Interviewer: The target is the putative mRNA interferase YoeB from Bacteroidota: MYEVVLSKEAIEDYRELKHSHNAAFTKRIDRMLHQLEDTPTQGIGQPEPLKHQRSGYWSRRIDRPNRLVYRIDDETMTVRVESLIGHYED

The starting binder is a nanobody: QVQLVESGGGLVQAGGSLRLSCAASGSTSTLLTMGWYRQAPGKQRELVAVITLFGPTEYADSVEGRSTISSDNAKNTVYLQLSSLKPEDTAVYYCNAGVGLRPRLYSASNYWGQGTQVTVSS

A model of the two together, with the target as the first chain:
């Protein structure tokens, strides 16, 4: 089971999204984060590895403008969530 | 590094109230959980209350309805208000903070205070 941690930016993003959206939206994000503890490459939001200058990162779709961007460290069994707001167009 | 300093413990009569404080300093911006545990002599350390970025605040059944956890972000301080105190509440109360999504009693990523004694006399 992975320990899931959030960067300072990811925490600020989460607080912003929680403030600006309803409880159901926040509950979906909470489910995504908890899935990372067990299955960091499977679950809701269509997990996919990122390419090019984001190689080594993963993304899950929160909604149209927002992505959960994270990095999986199997050596320490840690998932590091880097941001929730915004997305990469490729 | 995060340092946690508790205060507000002491001797109180049954039925009384105490307010415990835990001031956090250092690299606090990535903390996801803060809360209180307690340990009575000869017993295991147990959760009392936790406040998290995710989900509602949680309380142990033994203190639900008699306790309130709150935070003051400007002071990086978490409070535990205990009321209607019973002799069974006598314990060392420890502040805890963590960077993980869930509160974890025995995680290396947790920070602990030194503890503050609460003694409830009959």
């Amino acid at each position: 089971m992975y320990e899931v941690v959030l960067s300072k930016e990811a925490i600020e993003d989460y607080r912003e999204l929680k403030h600006s959206h309803n409880a159901a939206f926040t509950k979906r994000i909470d489910r995504m984060l908890h899935q990372l503890e067990d299955t960091p490459t499977q679950g809701i939001g269509q997990p996919e590895p990122l390419k090019h200058q984001r190689s080594g990162y993963w993304s899950r779709r929160i909604d149209r403008p927002n992505r959960l961007v994270y990095r999986i460290d199997d050596e320490t069994m840690t998932v590091r969530v880097e941001s929730l707001i915004g997305h990469y167009e490729d | 590094q995060v340092q946690l300093v508790e205060s507000g413990g002491g001797l109180v009569q049954a039925g009384g109230s105490l307010r415990l404080s835990c001031a956090a300093s250092g690299s606090t911006s990535t903390l996801l959980t803060m809360g209180w545990y307690r340990q009575a002599p000869g017993k295991q350390r147990e959760l009392v209350a936790v406040i998290t970025l995710f989900g509602p605040t949680e309380y142990a059944d033994s203190v639900e309805g008699r306790s309130t956890i709150s935070s003051d972000n400007a002071k990086n301080t978490v409070y535990l208000q205990l009321s209607s105190l019973k002799p069974e509440d006598t314990a060392v109360y420890y502040c805890n903070a963590g960077v993980g999504l869930r509160p974890r009693l025995y995680s290396a990523s947790n920070y602990w205070g030194q503890g503050t004694q609460v003694t409830v006399s009959s």

Where do they meet?

Designer: With each chain numbered sequentially, binder CDR1 places Thr30 against target Lys8, and Leu32 against target Leu6 and Ile11. In CDR2, Leu53 and Phe54 meet target Tyr14. In CDR3, Leu101 makes a backbone-to-backbone hydrogen bond with target Val4, on a strand, while Arg102 forms a salt bridge with target Glu37, on a helix. All structures and binding effects here are model predictions, not experimental findings.

Interviewer: The starting design is our reference. How does a mutant with leucine 32 to arginine and serine 107 to isoleucine fare?

Designer: Predicted binding is greatly impaired. Leu32 rests on target Leu6 and Ile11, while Ser107 only grazes target Glu3. The mutant has no reliable pose. A charge on that hydrophobic patch is a plausible cause, though the edits aren't separated.

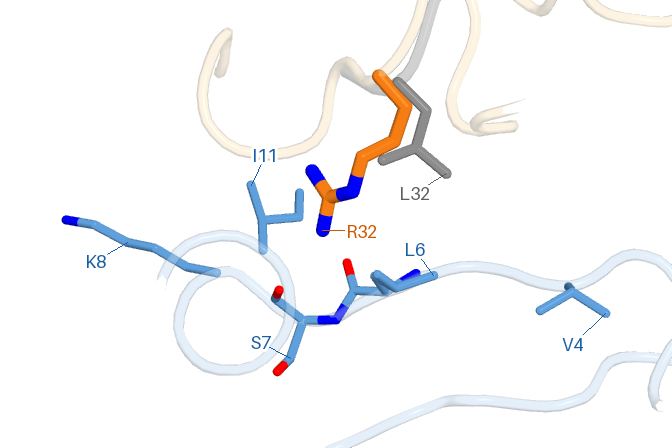
Leucine 32 to arginine, overlaid on the earlier pose near target Leu6 and Ile11, with the old side chain gray, the new orange and target residues blue. Dashes in these pictures mark polar contacts in a single prediction; the text counts only contacts that most of the models share.

Interviewer: Does the leucine 31 to isoleucine mutant retain less affinity than the reference?

Designer: No, predicted affinity is about the same. Neither side chain keeps in contact with the target, so moving the branch probably matters little. Leu31 stays.

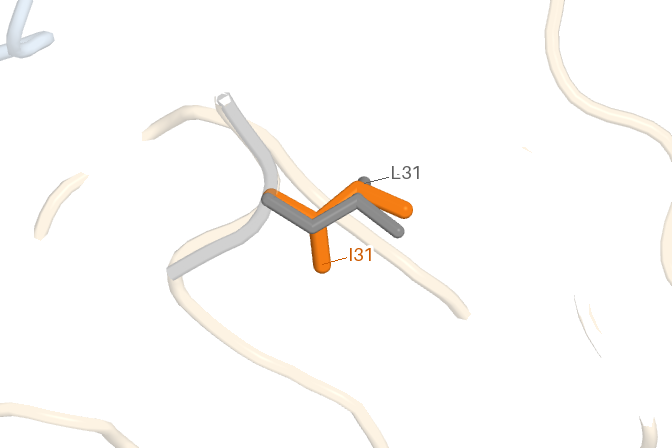
Leucine 31 to isoleucine, with no target residue close enough to draw.

Interviewer: Would valine 99 to isoleucine be a step backward?

Designer: More like standing still, in the model. Valine brushes target Val4 and Val5, and the larger isoleucine settles against Val5 without evident benefit. The edit isn't kept.

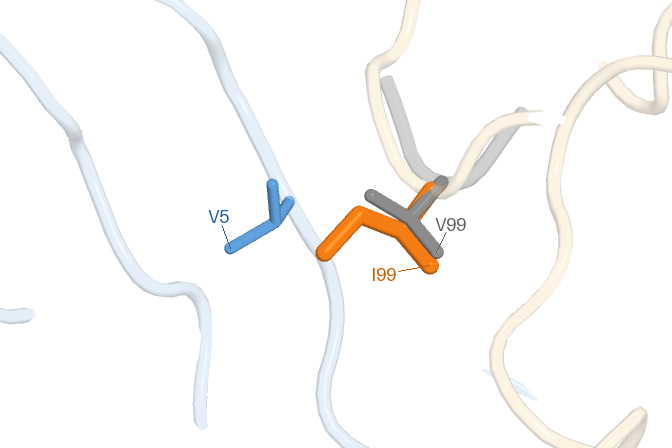
Valine 99 to isoleucine beside target Val5.

Interviewer: How would you classify phenylalanine 54 to methionine with arginine 102 to tyrosine?

Designer: Predicted binding is essentially unchanged, so the reference stands. Position 54 exchanges target Leu6, Tyr14 and Leu33 for Asp30. Tyr102 gives up the salt bridge to target Glu37 but hydrogen-bonds to the backbone of target His34, and binder Leu101 loses some packing. Gains and losses may cancel.

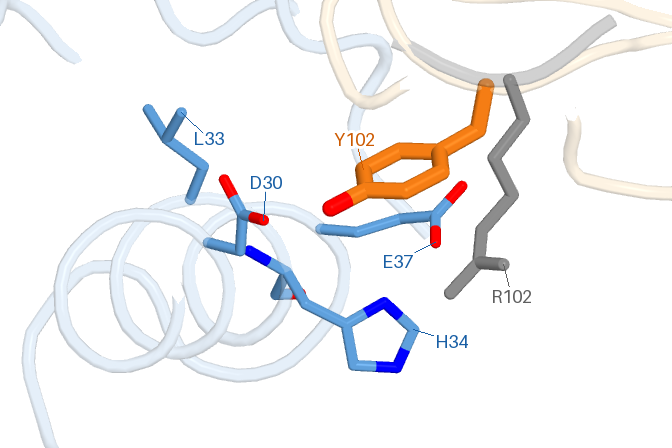
Arginine 102 to tyrosine near target His34 and Glu37.

Interviewer: Characterise serine 29 to tryptophan with arginine 104 to histidine.

Designer: Binding is predicted to be impaired. Ser29 skims target Lys8 and Ile11, and Arg104 lies against target Glu3. The mutant can't be placed with confidence. Either the added bulk or the loss of positive charge beside a glutamate could be responsible.

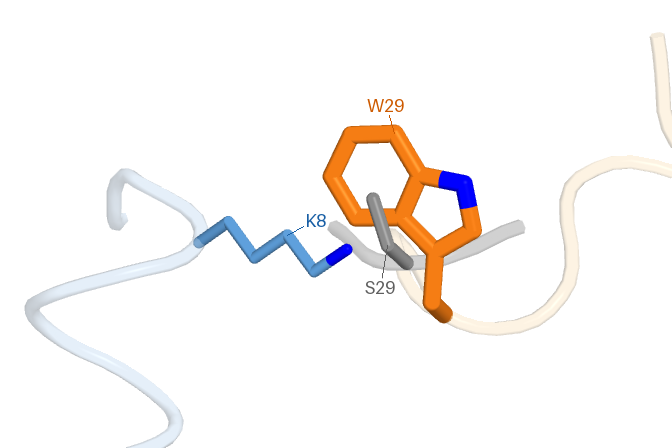
Serine 29 to tryptophan near target Lys8.

Interviewer: Does leucine 32 to arginine with leucine 53 to tyrosine leave less affinity?

Designer: Yes, far less is predicted. The leucines cover target Leu6, Ile11 and Tyr14, and no dependable pose emerges after the edits. Both Arg32 mutants fare badly, which casts suspicion on burying that charge and leaves the tyrosine's own effect unknown.

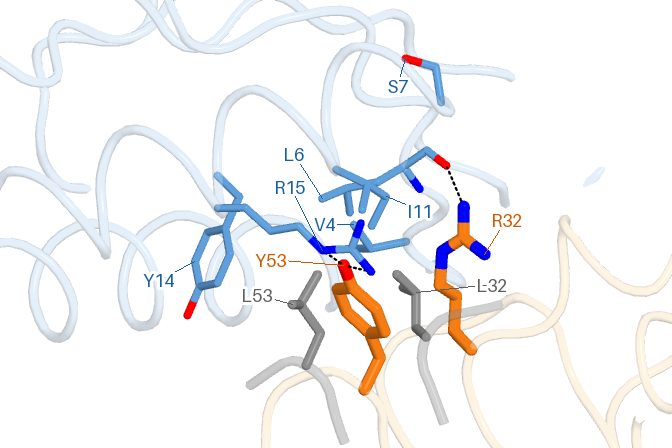
Leucine 32 to arginine and leucine 53 to tyrosine near target Leu6, Ile11 and Tyr14.

Interviewer: Would serine 109 to alanine set the binder back?

Designer: No, modelled binding stays about level. Removing the hydroxyl removes a hydrogen bond to target Glu3, and binder Arg104 also comes away from that residue. The bond seems dispensable, perhaps because water can replace it. The reference keeps serine.

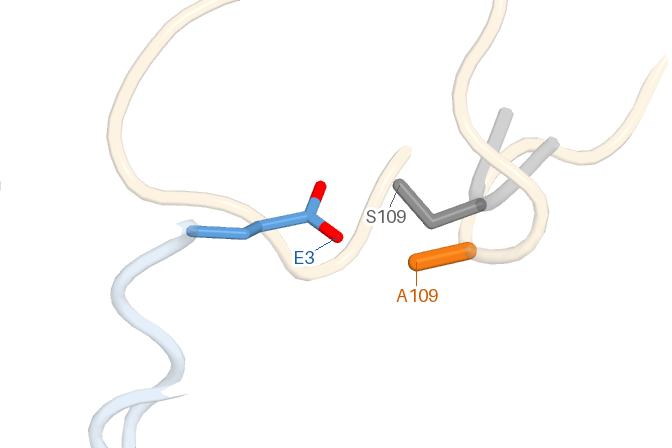
Serine 109 to alanine beside target Glu3.

Interviewer: With threonine 30 to tyrosine and leucine 101 to arginine, is binding increased, decreased or unchanged?

Designer: Decreased, by prediction. Thr30 touches target Lys8, and Leu101 nestles among target Val4, Leu33, His34 and Glu37. Arginine may suit that partly hydrophobic spot poorly, but the mutant's pose is uncertain and the bulky tyrosine could also contribute.

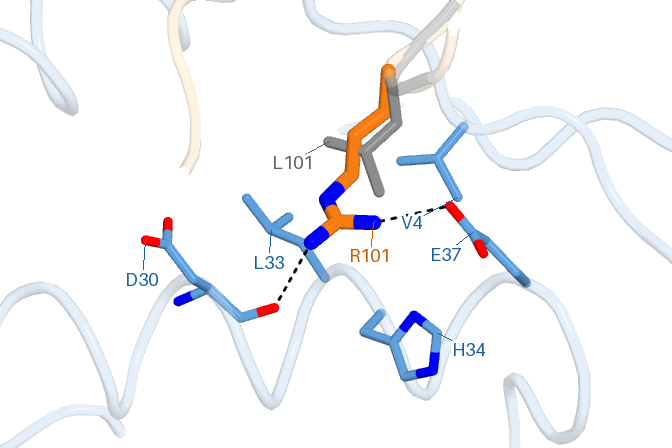
Leucine 101 to arginine among target Val4, Leu33, His34 and Glu37.

Interviewer: What is the outcome of threonine 30 to proline?

Designer: Impaired binding, the model says. Threonine leans on target Lys8, whereas proline yields no trustworthy pose. Its ring restricts the backbone and removes an amide hydrogen, which might distort CDR1.

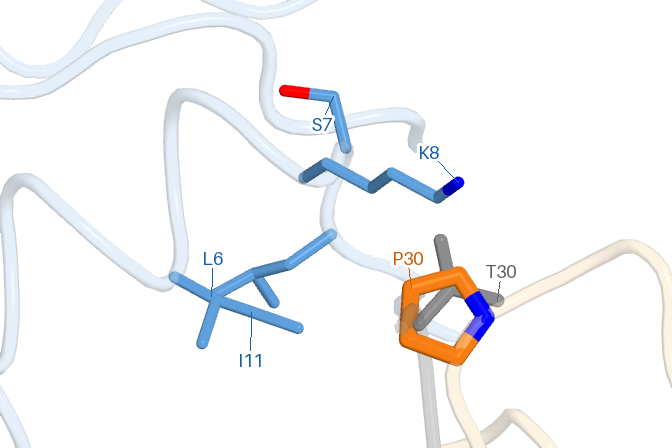
Threonine 30 to proline near target Lys8 and Ile11.

Interviewer: Does the mutant with leucine 31 to isoleucine and glycine 100 to asparagine hold less affinity?

Designer: Yes, it is expected to hold less. Leu31 has no stable contact, and Gly100 lightly touches the target strand from Glu3 to Val5. The new contacts are unresolved. Since Ile31 alone is neutral, asparagine is the likelier cause, perhaps because the loop needs glycine's small size or flexibility.

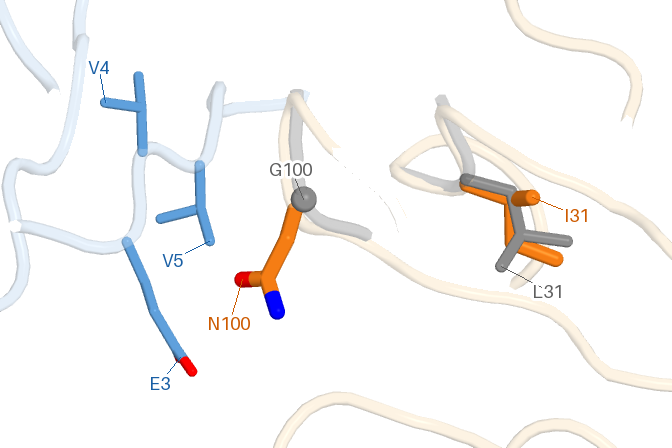
Glycine 100 to asparagine and leucine 31 to isoleucine, with target Glu3, Val4 and Val5.

Interviewer: Would leucine 53 to phenylalanine with valine 99 to leucine be a step backward?

Designer: No, a large predicted step forward, and this becomes the reference. Phe53 keeps target Tyr14 and adds Arg15, both good partners for an aromatic ring. Leu99 presses on target Val5, which valine only brushes, and binder Thr30 gains target Ile11. Broader packing probably explains the gain, though neither edit can take sole credit.

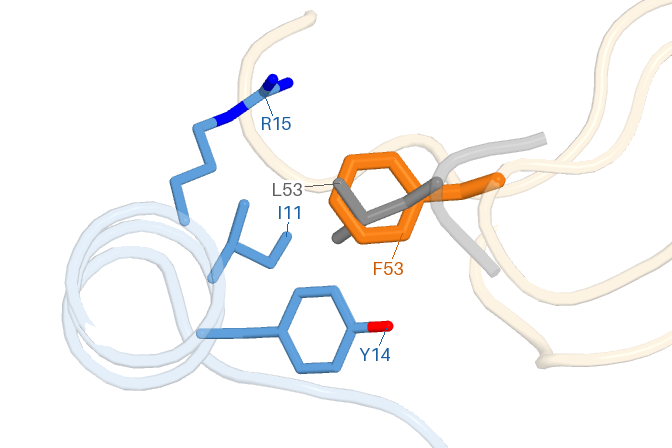
Leucine 53 to phenylalanine near target Ile11, Tyr14 and Arg15.

Interviewer: Classify the effect of leucine 101 to isoleucine.

Designer: Predicted binding is increased, and Ile101 joins the reference. It keeps the backbone bond to target Val4 and the same packing partners, while binder Leu32 picks up contact with target Leu6. The contacts at position 101 don't explain the gain, but branching nearer the backbone may favor a strand-like shape.

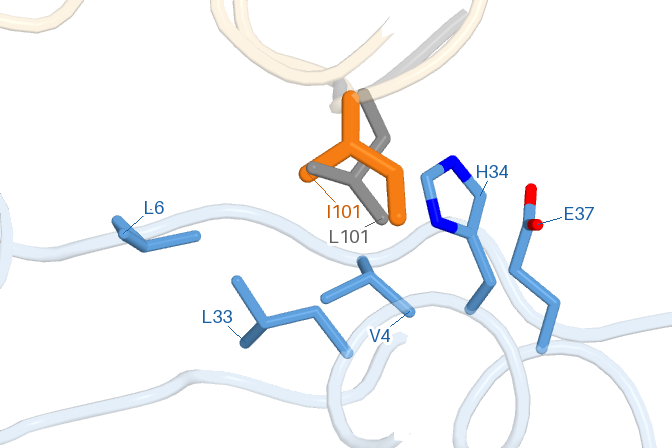
Leucine 101 to isoleucine among target Val4, Leu33, His34 and Glu37.

Interviewer: How do you characterise threonine 30 to serine with phenylalanine 53 to serine?

Designer: Computed binding is severely impaired. Ser30 loses target Lys8 and scarcely reaches Ile11. Ser53 trades packing against target Tyr14 and Arg15 for a backbone hydrogen bond with that tyrosine. Binder Phe54 gains one with target His34, but these bonds apparently can't replace the lost packing.

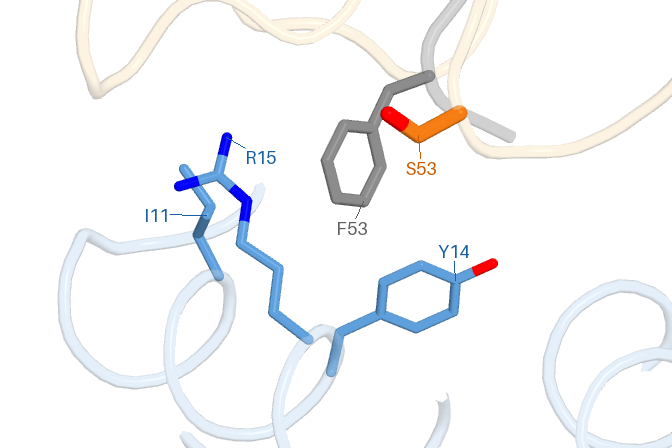
Phenylalanine 53 to serine near target Ile11, Tyr14 and Arg15.

Interviewer: Does phenylalanine 54 to methionine with serine 109 to lysine retain less affinity?

Designer: No, it is predicted to hold more, and both edits enter the reference. Flexible Met54 keeps target Tyr14 and Leu33 and adds Asp30 and His34, while binder Phe53 takes over target Leu6. Lys109 replaces a hydrogen bond with packing against the oppositely charged target Glu3, though it also nears the positive target Arg80. Either edit could drive the gain, and Met54's earlier neutral pairing suggests context may matter.

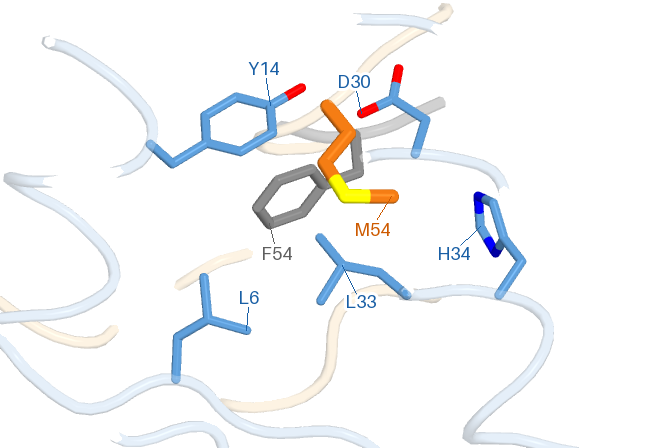
Phenylalanine 54 to methionine among target Tyr14, Asp30, Leu33 and His34.

Interviewer: Would leucine 99 to valine with isoleucine 101 to leucine be a setback?

Designer: Yes, predicted binding worsens sharply. Val99 actually packs against target Val5, which Leu99 only grazes in this reference. Leu101, however, gains target Leu6 and loses His34 and Glu37. Binder Thr30 and Phe53 also lose target Ile11 and Arg15 respectively, suggesting a shift across the interface.

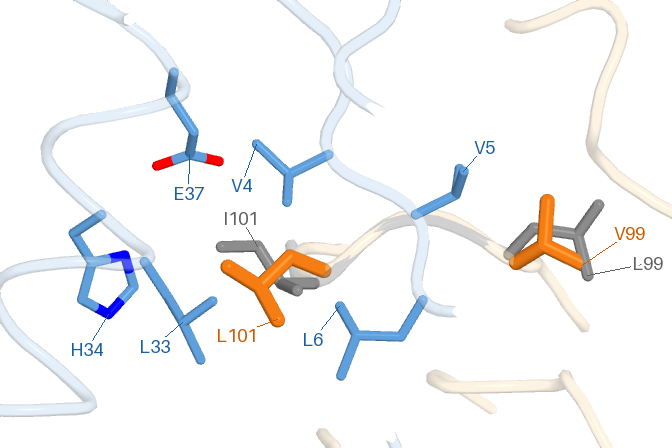
Isoleucine 101 to leucine and leucine 99 to valine near target Val4, Val5, Leu6 and Leu33.

Interviewer: How would you classify threonine 30 to serine with arginine 102 to asparagine?

Designer: Greatly decreased binding, as modelled. Ser30 gives up threonine's packing on target Lys8 and Ile11. Asn102 hydrogen-bonds to target Glu37 but, being neutral, can't form the salt bridge. Binder Arg104 also loses target Tyr2 and Glu3. Both Ser30 mutants do badly, so the missing methyl may matter alongside the missing charge.

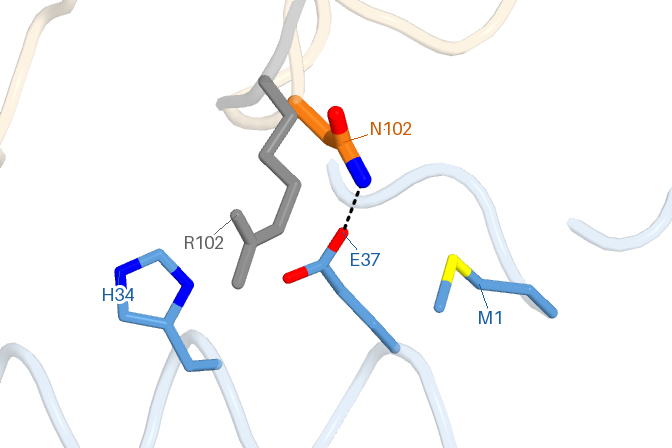
Arginine 102 to asparagine near target His34 and Glu37.

Interviewer: Characterise isoleucine 101 to leucine with arginine 104 to tyrosine.

Designer: Impaired binding is predicted. Position 104 swaps a hydrogen bond to the target's Tyr2 backbone for bonds to its Val4 backbone and Glu37. Meanwhile Leu101 loses target His34 and Glu37, and binder Phe53 loses target Arg15. The new bonds seem not to compensate.

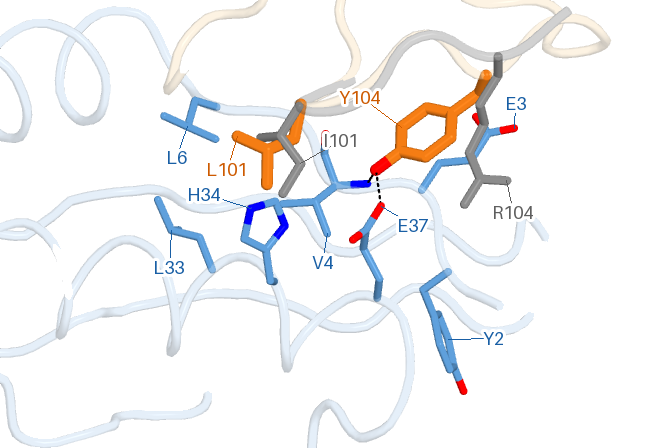
Isoleucine 101 to leucine and arginine 104 to tyrosine near target Tyr2, Glu3, Val4 and Glu37.

Interviewer: Does arginine 102 to glutamate with arginine 104 to tyrosine leave less affinity?

Designer: Yes, far less by prediction. The arginines face target Glu37 and Glu3, and without them the model finds no convincing pose. Tyr104 permits one in the previous mutant, so repulsion between binder Glu102 and target Glu37 is a reasonable suspect.

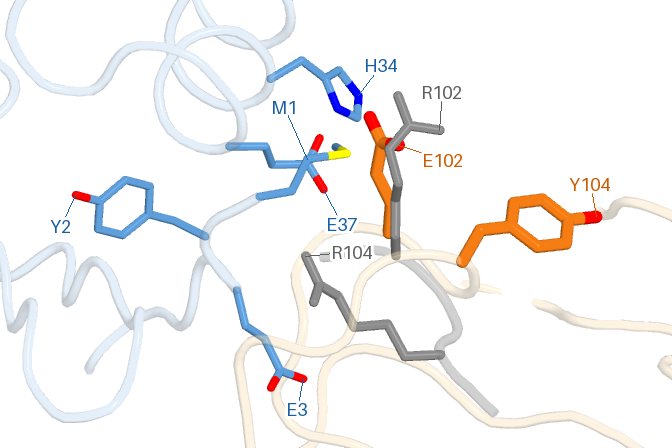
Arginine 102 to glutamate and arginine 104 to tyrosine, overlaid on the earlier pose near target Glu3 and Glu37.

Interviewer: Would isoleucine 101 to leucine alone be a step backward?

Designer: Yes, modelled binding worsens. The backbone bond to target Val4 survives, but packing on target His34 and Glu37 goes, as does binder Phe53's contact with target Arg15. Side-chain shape appears to matter here. The drop is larger when Val99 comes too, which suggests Leu99 contributes despite its light contacts.

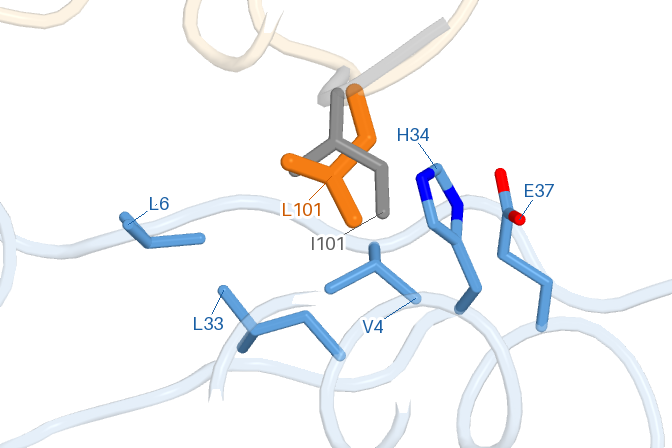
Isoleucine 101 to leucine among target Val4, Leu33, His34 and Glu37.

Interviewer: Which design comes out best overall?

Designer: The one carrying Phe53, Met54, Leu99, Ile101 and Lys109. It has a confidently modelled interface and is predicted to bind far better than the start: QVQLVESGGGLVQAGGSLRLSCAASGSTSTLLTMGWYRQAPGKQRELVAVITFMGPTEYADSVEGRSTISSDNAKNTVYLQLSSLKPEDTAVYYCNAGLGIRPRLYSAKNYWGQGTQVTVSS

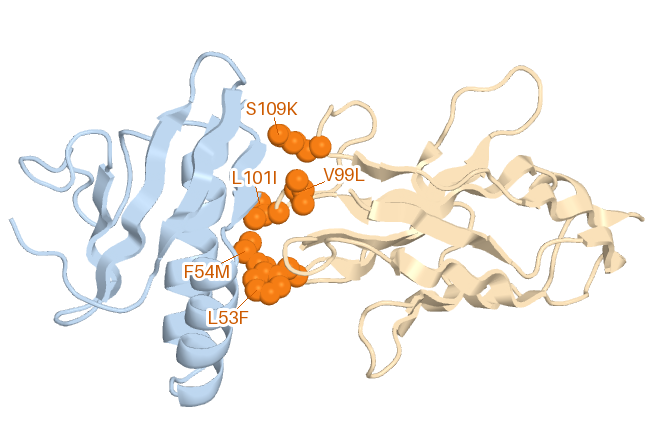
The final complex, with the target pale blue, the binder pale orange and side chains that differ from the start as orange spheres.

Interviewer: What does this target want from a binder?

Designer: The predictions favor a hydrophobic core, with binder Leu32 on target Leu6 and Ile11, an aromatic Phe53 against target Tyr14 and Arg15, and Met54 reaching target Leu33 and His34. In CDR3 they favor Leu99, a small Gly100, and Ile101 paired by its backbone with target Val4. Isoleucine over leucine there is the most cleanly isolated preference, while most others rest on paired edits.

Around that core, they favor positive side chains facing the target's glutamates: Arg102 at Glu37, and Arg104 and Lys109 at Glu3. They argue against proline at binder position 30 and, less directly, against arginine at 32 or 101, a negative charge at 102, and shrinking 30 or 53 to serine. An added hydrogen bond seems a poor trade for lost packing on this surface.